# Computational redesign of a three-helix minibinder against a DUF1425 domain-containing protein

## Starting design

The target was a bacterial DUF1425 domain-containing protein, and the binder was an 85-residue minibinder. Structures and binding outcomes alike were computed, and nothing reported here was measured in a laboratory.

Target sequence: MKSVTVAFFALLLIFGCADKMSVKVVDNSIEGDIKVLSVNERIQEGGDLKEIQLHGENQTDAYIKLRYRVEWKDKDGFSVESLQSSWRELPVYKNADFNIRLIAPSPKAVKYMIFINK

Starting binder sequence: SLEEAYKQLYLAIQDIISYIEQNGIVEEKLLNTLKNIYKDLKKIKKIYEKSKSKKYKEYAEQIKYNLKYLKRKIKRYEKKIKEQQ

Here is the predicted structure of the unmutated complex.
């Protein structure tokens, strides 16, 4: 319980405390089935495009075919047109880690929301 | 369609770079694939630049930035593959 409690608080800091619109798990049917361990972002030195890496884990003893998409937004919160808005599938074996890498469609895309369901 | 080709090339960039970055080893065949994607995206950019559609002109601009990003990655991977030899 103590170790789980510490991990839970760390995940809350990523998802809830900052009132971030970076990651949203849309479908209640997969809440509790996956765990987002981290979301890291950077712009490489000399580059213009934000890169995102979401690291997650399938918390179940079952194979999950995840679906995800991203909505990129500019600094004012308006949508930036992107082909990444389409759903993609990501098969994840039971109890396995997974990684989602996203590259911004343009330098204007500085905010994002990642949608994940099943 | 041209839009589907653009989408698949864009997604392939993300998948290949993700694989290379996770493994830490650059395979020559993956580097060559990125170079081919670069060439194909240049062709698609030229087509979209000529369009009167605001949407497709926006795609051309997005491809411009993705080509810059991809070129930087290719250069870094070329250096890394030489270091692996």
């Amino acid at each position: 319980m103590k170790s789980v409690t510490v991990a839970f608080f760390a995940l809350l800091l990523i998802f809830g405390c900052a009132d971030k619109m970076s990651v949203k798990v849309v479908d209640n049917s997969i809440e509790g089935d996956i765990k987002v361990l981290s979301v890291n972002e950077r712009i490489q030195e000399g580059g213009d495009l934000k890169e995102i890496q979401l690291h997650g884990e399938n918390q179940t003893d079952a194979y999950i075919k995840l679906r995800y998409r991203v909505e990129w937004k500019d600094k004012d919160g308006f949508s930036v047109e992107s082909l990444q808005s389409s759903w993609r599938e990501l098969p994840v074996y039971k109890n396995a880690d997974f990684n989602i890498r996203l590259i911004a469609p343009s330098p204007k895309a500085v905010k994002y929301m990642i949608f994940i369901n099943k | 369609s041209l839009e589907e080709a653009y989408k698949q090339l864009y997604l392939a960039i993300q998948d290949i770079i993700s694989y290379i970055e996770q493994n830490g080893i650059v395979e020559e065949k993956l580097l060559n694939t990125l170079k081919n994607i670069y060439k194909d995206l240049k062709k698609i950019k030229k087509i979209y630049e000529k369009s009167k559609s605001k949407k497709y002109k926006e795609y051309a601009e997005q491809i411009k930035y993705n080509l810059k990003y991809l070129k930087r990655k290719i250069k870094r991977y070329e250096k890394k593959i030489k270091e692996q030899q």

The starting design was predicted to lie against the target through helices 1 and 3. On helix 1, Glu3, Tyr6 and Lys7 sat near target Leu83, Tyr10 and Gln14 reached Gln84 and Ile103, and Asp15 formed a salt bridge with Arg88. On helix 3, Gln62 and Tyr65 met the loops around Pro105 and Pro107, Lys68 paired with Asp48, and Tyr69 and Lys73 both engaged Glu51. Arg72 and Arg76 reached the loop at Gln44 to Gly46.

Each candidate below was compared with the running best, at first this starting design. A candidate replaced it only if predicted to bind better.

## 1. Y19K/Y65F

The Y19K/Y65F variant, set against the running best, was predicted to be an equivalent binder of the target, so the running best was unchanged. Residue 19, on helix 1, had no steady target contact as Tyr or as Lys. On helix 3, Phe65 kept the packing of Tyr65 against target Leu49 and Pro107 and added Ser106. The retained aromatic ring probably accounts for the preserved contacts.

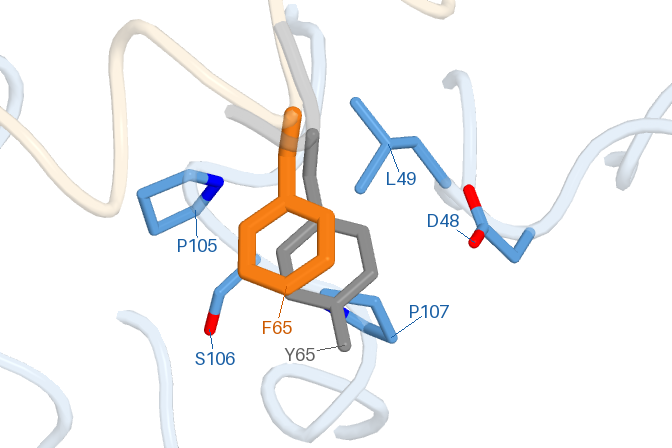
Close-up of Y65F, with the old side chain in gray, the new one in orange and target residues Asp48, Leu49, Pro105, Ser106 and Pro107 in blue. Here and below, any dashes link polar atoms that lie close in one sampled model; the discussion ignores those that don't recur across predictions.

## 2. K7L/Q62V

Against the running best, K7L/Q62V likely lost on binding, by a large margin, and was not carried forward. Lys7 had packed against target Leu83 and hydrogen-bonded to Ser86, while Gln62 had hydrogen-bonded to the backbone of Glu81 and packed against Pro105. The new complex was not predicted reliably enough to read its contacts. Both replacements were hydrophobic and could not supply the lost side-chain hydrogen bonds, which may have contributed, but the two mutations cannot be separated.

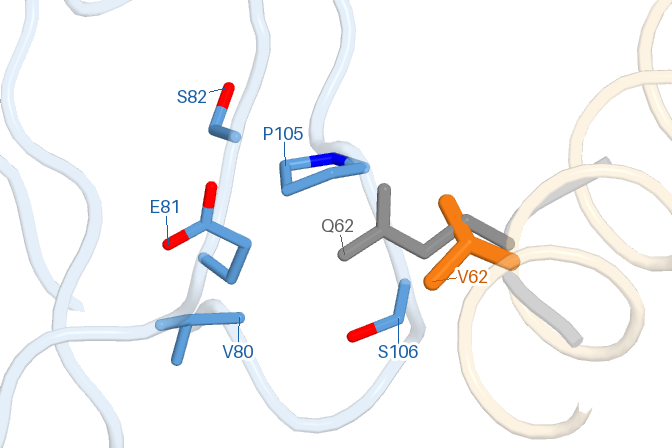
Close-up of Q62V, laid onto the earlier design's pose, with target residues Val80, Glu81, Ser82, Pro105 and Ser106.

## 3. Q14E

When Q14E was introduced into the running best, predicted binding to the target declined, and the running best stayed in place. Gln14, in the middle of helix 1, had hydrogen-bonded to target Gln84 and to the backbone of Ile103, and had packed against Leu102 and Ile103. Glu14 kept the Ile103 contacts and gained a salt bridge with Arg88, but lost Gln84 and Leu102. One inference is that the new charge pairing did not repay those losses.

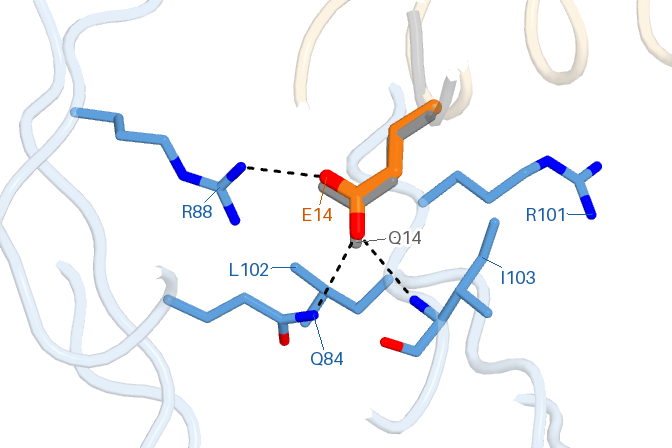
Close-up of Q14E with target residues Gln84, Arg88, Arg101, Leu102 and Ile103.

## 4. Y10D

Once Y10D was in the sequence, affinity was expected to be lower, and the candidate was set aside. Tyr10, on helix 1, had packed against target Gln84 and hydrogen-bonded both to that residue and to the backbone of Ile103. With Asp10 the predicted placement was too uncertain for contacts to be assigned. A small, charged side chain probably suited this packed position poorly.

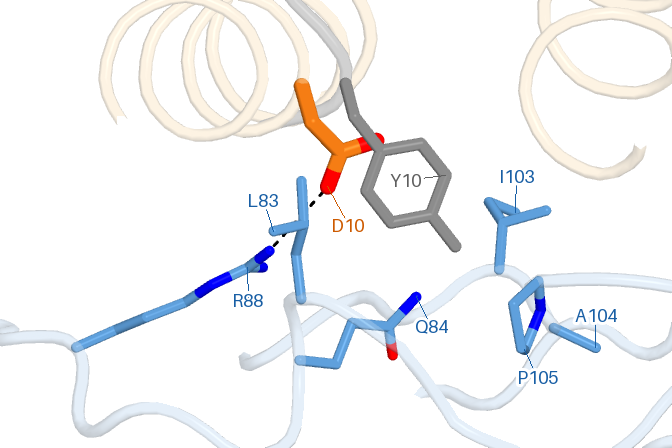
Close-up of Y10D with target residues Leu83, Gln84, Arg88, Ile103, Ala104 and Pro105.

## 5. Q14E/N66T

The Q14E/N66T variant of the binder gained predicted affinity, by a large margin, and became the running best. Glu14 again formed a salt bridge with target Arg88 and kept the backbone hydrogen bond to Ile103, this time also retaining its packing against Leu102. Asp15 gave up its own salt bridge with Arg88. On helix 3, residue 66 made only slight contact with the target before and after. Since Q14E alone had been predicted to weaken the starting design, the gain appears to depend on N66T being present too, though the contacts do not show how.

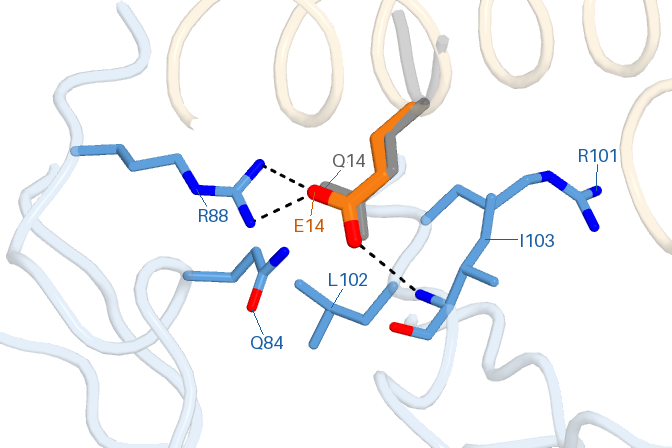
Close-up of Q14E with target residues Gln84, Arg88, Arg101, Leu102 and Ile103.

## 6. Q62L/K73R

Carrying Q62L/K73R, the binder was probably a much weaker binder than the running best, which was retained. Leu62 lost the hydrogen bond to the backbone of target Glu81 and shifted its packing from Pro105 to Ser106. Arg73 kept the salt bridge with Glu51 but lost packing against Gln44, and remained close to the like-charged Arg42 and Arg101. Tyr59 and Tyr69 also lost contacts, with Leu83 and Leu49. The contacts do not reveal which mutation mattered more.

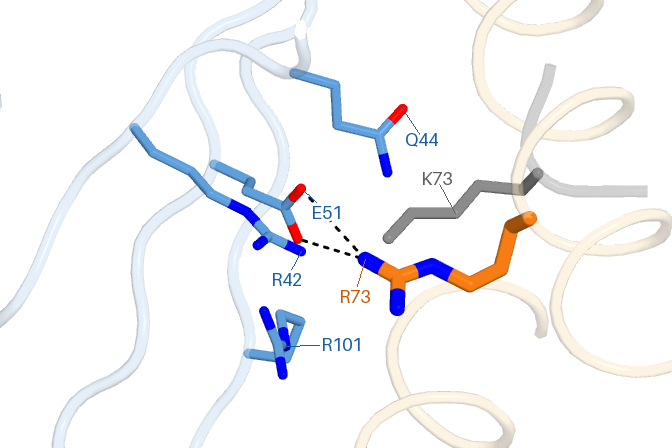
Close-up of K73R with target residues Arg42, Gln44, Glu51 and Arg101.

## 7. E3V/Y10N

The E3V/Y10N variant, set against the running best, was predicted to be an equivalent binder, and the running best stood. Residue 3, near the start of helix 1, only grazed target Leu83 either way. Tyr10 had packed against Gln84 and Ile103 and hydrogen-bonded to the backbone of Ile103 and Ala104; Asn10 held none of these steadily. The contacts do not explain why so large a loss went without a predicted penalty.

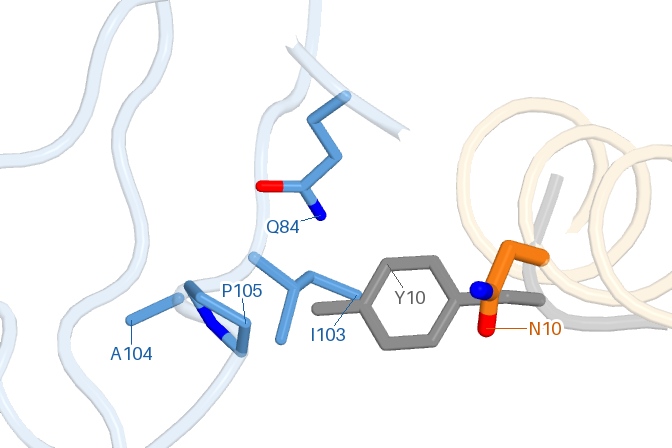
Close-up of Y10N with target residues Gln84, Ile103, Ala104 and Pro105.

## 8. Y19K

Against the running best, Y19K likely won on binding, and it was carried forward. Neither Tyr19 nor Lys19 had a steady target contact, and the only recorded change was the loss of packing between Tyr65 and target Asp48. The interface therefore offers no direct explanation. Lys is more at home in water than Tyr, which may favor it at a position away from the target.

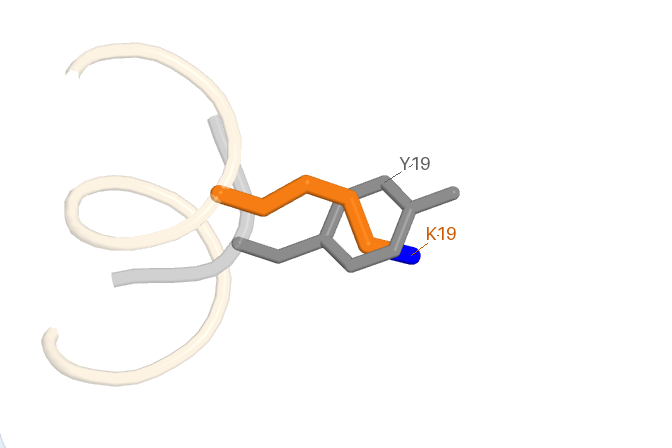
Close-up of Y19K, where no target residue is close enough to be drawn.

## 9. I13A/R76I

When I13A/R76I was introduced into the running best, predicted binding declined sharply, and the candidate was dropped. Ile13, on helix 1, had touched target Ile103 only lightly, and Ala13 had no steady contact. On helix 3, Ile76 lost Arg76's hydrogen bond to Gln44. Tyr10 and Glu14 also lost contacts with the strand and loop around Leu102 to Ala104. Reduced hydrophobic bulk at residue 13 may have contributed, but the pair leaves the cause unresolved.

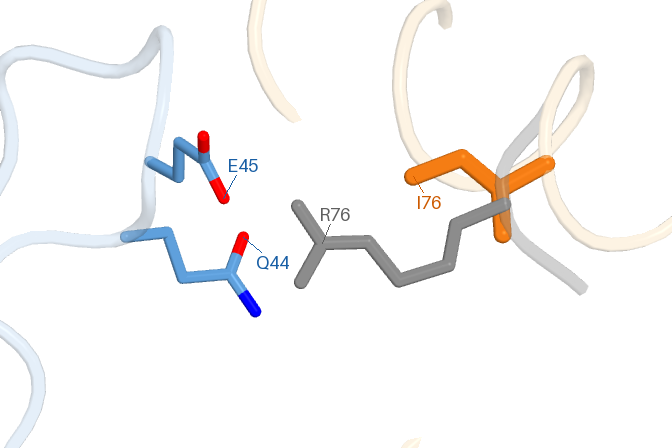
Close-up of R76I with target residues Gln44 and Glu45.

## 10. Q22E

Once Q22E was in the sequence, affinity was expected to be unchanged, and the running best was kept. Both Gln22 and Glu22, on helix 1, hydrogen-bonded to target Asn99 and packed against it. Neighboring Glu21 lost its salt bridge with Arg42. The similar size and polarity of Gln and Glu probably explain the conserved Asn99 contact.

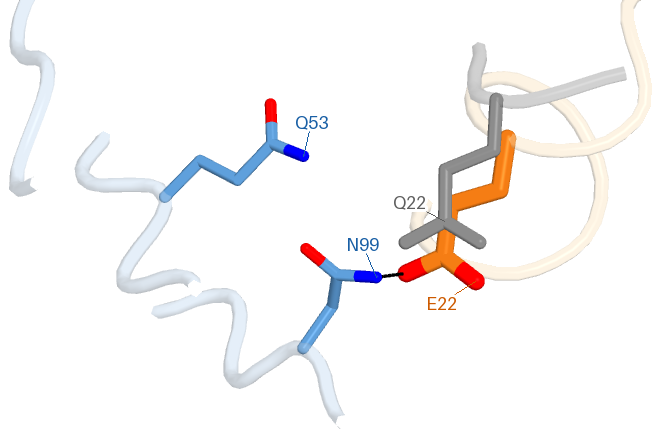
Close-up of Q22E with target residues Gln53 and Asn99.

## 11. Q22Y/R72I

The Q22Y/R72I variant of the binder gained predicted affinity and became the running best. Tyr22 lost the hydrogen bond to target Asn99 but still packed against it. On helix 3, Arg72 had packed against Gly46 and hydrogen-bonded to its backbone, whereas Ile72 only skimmed Glu45, Gly46 and Gly47. Tyr65 and Lys68 both gained packing against Asp48. That added packing may have helped, but the gain cannot be assigned to either mutation.

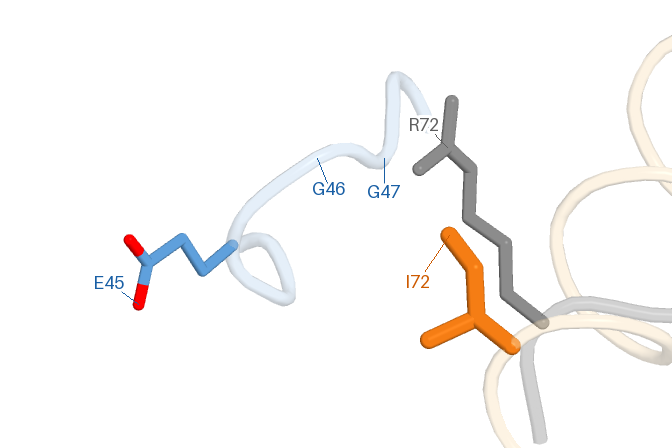
Close-up of R72I with target residues Glu45, Gly46 and Gly47.

## 12. Q62M

Carrying Q62M, the binder was probably no different from the running best, which remained unchanged. Met62 lost the hydrogen bond to the backbone of target Glu81 but kept packing against Pro105. Glu3 and Tyr10 gained packing against Leu83 and Pro105, while Tyr69 lost Leu49. Met's long, nonpolar side chain may have preserved enough contact to offset the missing hydrogen bond.

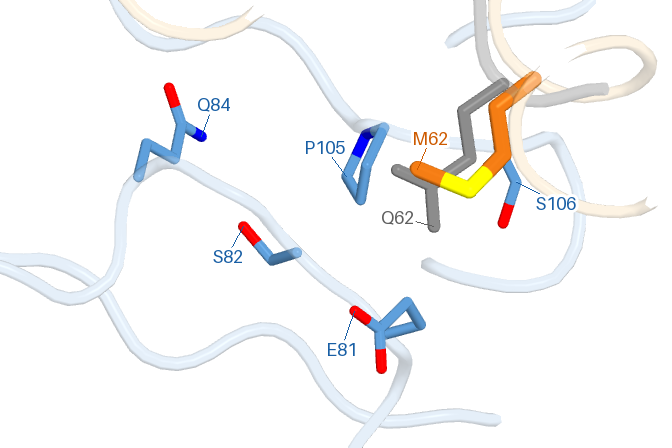
Close-up of Q62M with target residues Glu81, Ser82, Gln84, Pro105 and Ser106.

## 13. Y10M

The Y10M variant, set against the running best, was predicted to be an equivalent binder and was not adopted. Met10 kept packing against target Gln84 but lost Ile103 and the hydrogen bonds to the backbone of Ile103 and Ala104. Glu3 and Lys7 gained packing against Leu83, and Glu14 gained a hydrogen bond to Gln84. These new contacts may have compensated.

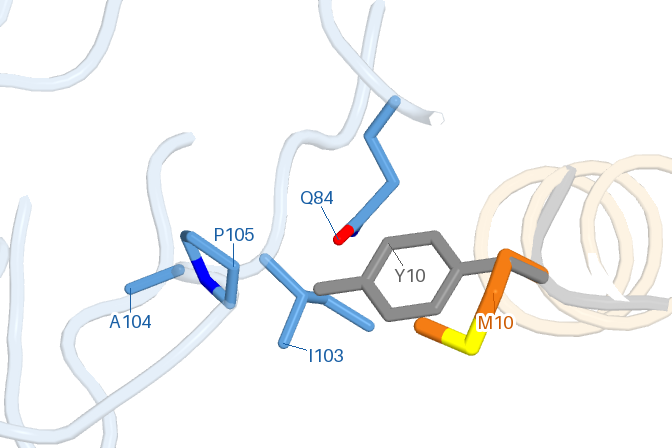
Close-up of Y10M with target residues Gln84, Ile103, Ala104 and Pro105.

## 14. E14Q

Against the running best, E14Q likely tied on binding, so Glu14 was retained. Gln14 lost the salt bridge with target Arg88 but kept its packing against Arg101, Leu102 and Ile103, along with the hydrogen bond to the Ile103 backbone. The inference is that this shared contact set mattered more here than the charge.

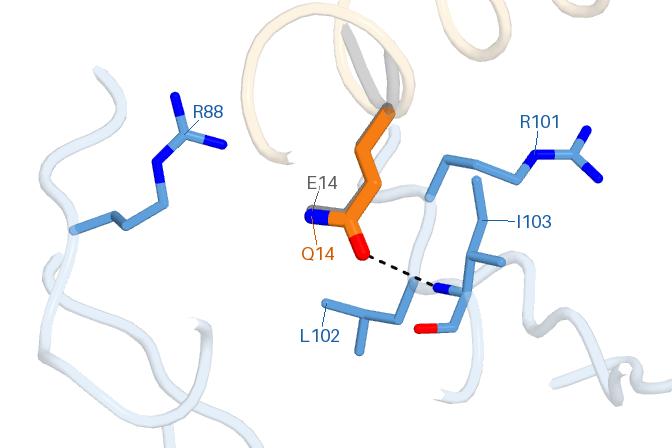
Close-up of E14Q with target residues Arg88, Arg101, Leu102 and Ile103.

## 15. Y10F/R76Y

When Y10F/R76Y was introduced into the running best, predicted binding held steady, and neither mutation was carried forward. Phe10 kept the packing against target Gln84 and Ile103 but, lacking a hydroxyl, lost the backbone hydrogen bonds. Tyr76 lost the hydrogen bond to Gln44 and found no steady contact. Packing gained by Glu3 and Ile72 may have offset some of this.

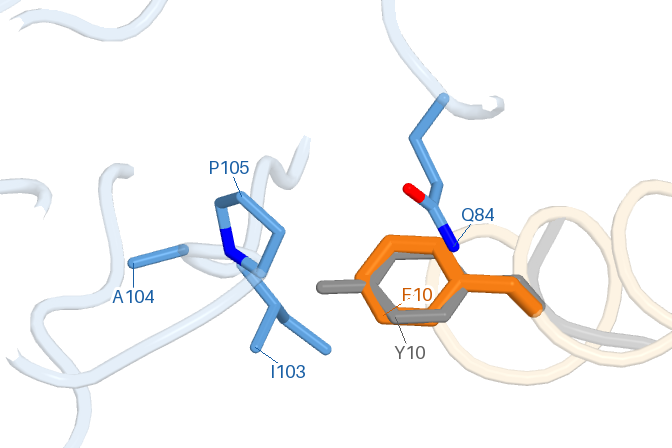
Close-up of Y10F with target residues Gln84, Ile103, Ala104 and Pro105.

## 16. Y6L/L11S

Once Y6L/L11S was in the sequence, affinity was expected to be unchanged, and the running best stood. Leu6 kept packing against target Leu83, as expected for another hydrophobic side chain. Ser11 exchanged packing against Arg88 for a hydrogen bond to it. Tyr10 moved from Ile103 and Ala104 toward Leu83, where Gln62 also gained contacts.

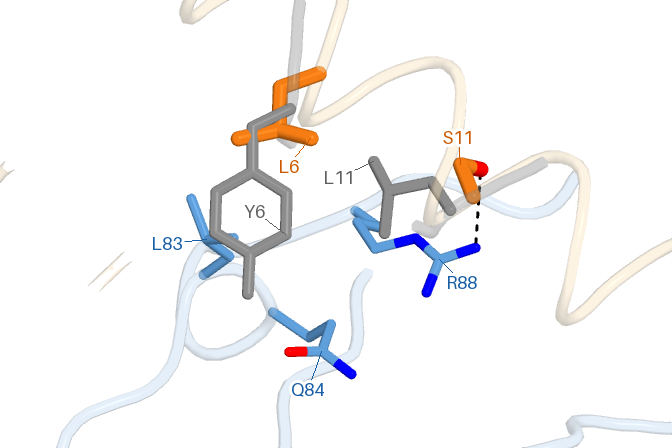
Close-up of Y6L and L11S with target residues Leu83, Gln84 and Arg88.

## 17. Y6F

The Y6F variant of the binder kept its predicted affinity, and Tyr6 was retained. Phe6 still packed against target Leu83, and Lys7 joined it there. The aromatic ring appears to have been sufficient for this contact without the hydroxyl.

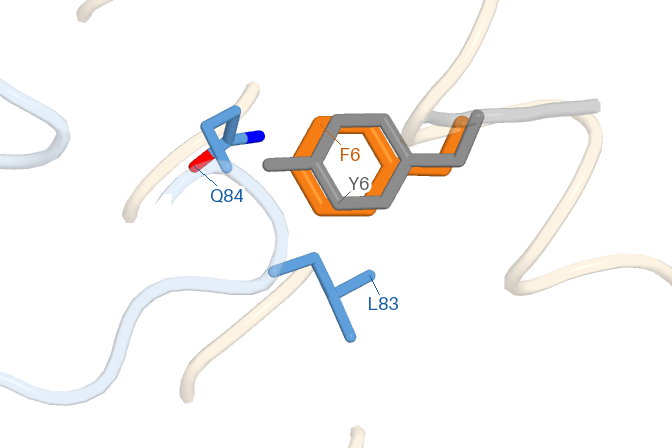
Close-up of Y6F with target residues Leu83 and Gln84.

## 18. D15Q/I17W

Carrying D15Q/I17W, the binder was probably no different from the running best, which was kept. Residue 15 had no steady target contact before or after. Trp17 extended Ile17's packing on target Arg101 to Glu51 and Ile103, consistent with its larger size. In exchange, Glu21 lost salt bridges with Arg42 and Arg101, and Tyr22 lost Asn99.

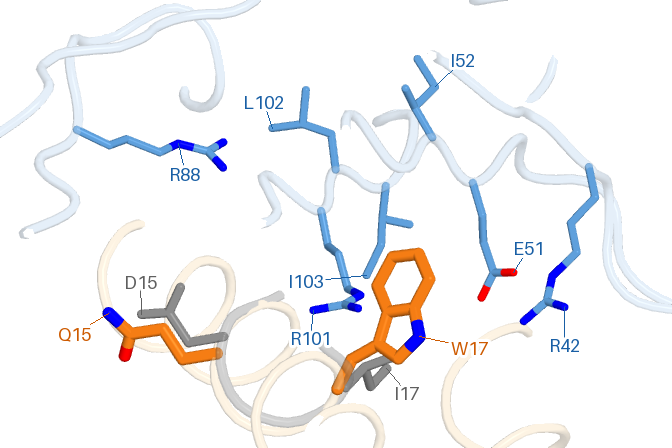
Close-up of I17W and D15Q with target residues Arg42, Glu51, Ile52, Arg88, Arg101, Leu102 and Ile103.

## 19. K73M

The K73M variant, set against the running best, was predicted to be an equivalent binder, and Lys73 was retained. Met73 still packed against target Gln44 but lost the salt bridge with Glu51. It also removed a positive charge from beside Arg42 and Arg101, which may have balanced that loss.

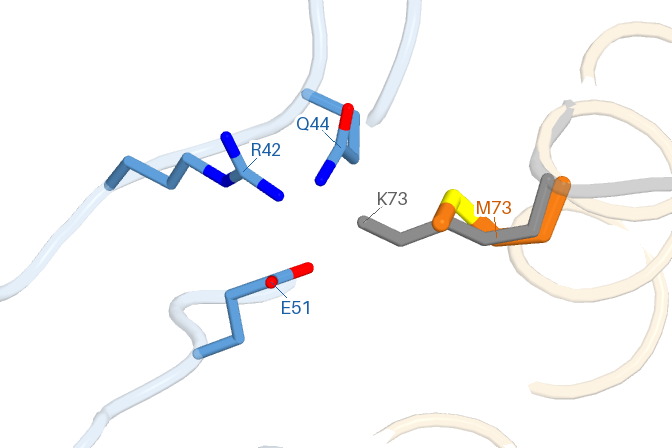
Close-up of K73M with target residues Arg42, Gln44 and Glu51.

## Final design and lessons

The overall best was the candidate from section 11, which carried Q14E, Y19K, Q22Y, N66T and R72I relative to the start. It was predicted to bind far better than the starting design, with a confidently modelled interface.

Final binder sequence: SLEEAYKQLYLAIEDIISKIEYNGIVEEKLLNTLKNIYKDLKKIKKIYEKSKSKKYKEYAEQIKYTLKYLKIKIKRYEKKIKEQQ

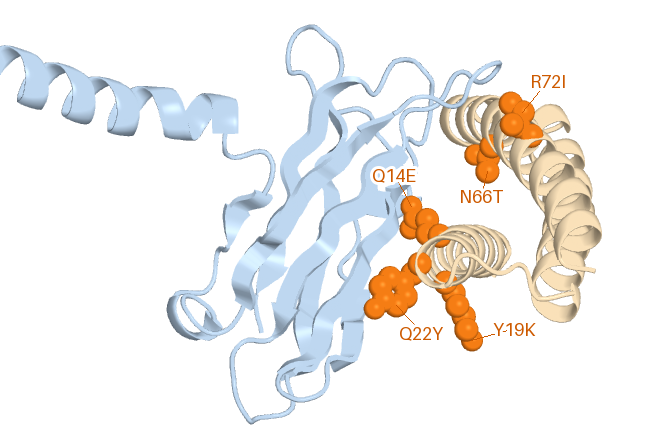
The whole final complex, with the target in pale blue, the binder in pale orange and the side chains that differ from the start as orange spheres.

The predictions favor a binder that lays two helices across this target. On helix 1, residue 6 calls for a hydrophobic side chain against Leu83: Tyr, Phe and, alongside L11S, Leu all served. Residue 10 was permissive, accepting Phe and Asn within pairs and Met alone, but Asp was unfavorable in the starting design. Residue 14 should pack against Leu102 and Ile103 and hydrogen-bond to the Ile103 backbone. Glu adds a salt bridge with Arg88, yet Gln was predicted to do equally well in the final design.

Glu21, facing Arg42 and Arg101, suits a positively charged patch, although it was never mutated. Tyr at residue 22 and Ile at residue 72 were favored together, and their separate effects remain unknown. Lys at residue 19 was favored without touching the target.

On helix 3, residue 65 wants an aromatic ring near Leu49 and Pro107. Lys68 and Tyr69 supply contacts to Asp48 and Glu51, but were not tested by mutation. Residue 62 accepted Gln or Met, while Val and Leu appeared only in pairs predicted to be much weaker. Residue 73 accepted Lys or Met, so its salt bridge with Glu51 seems dispensable.

The predictions advise against Asp at residue 10 and against the pairs K7L/Q62V, Q62L/K73R and I13A/R76I, without showing which member of each pair was responsible. They also caution against judging a mutation by contact counts alone: several lost hydrogen bonds or salt bridges carried no predicted cost, and the effect of Q14E depended on the sequence around it.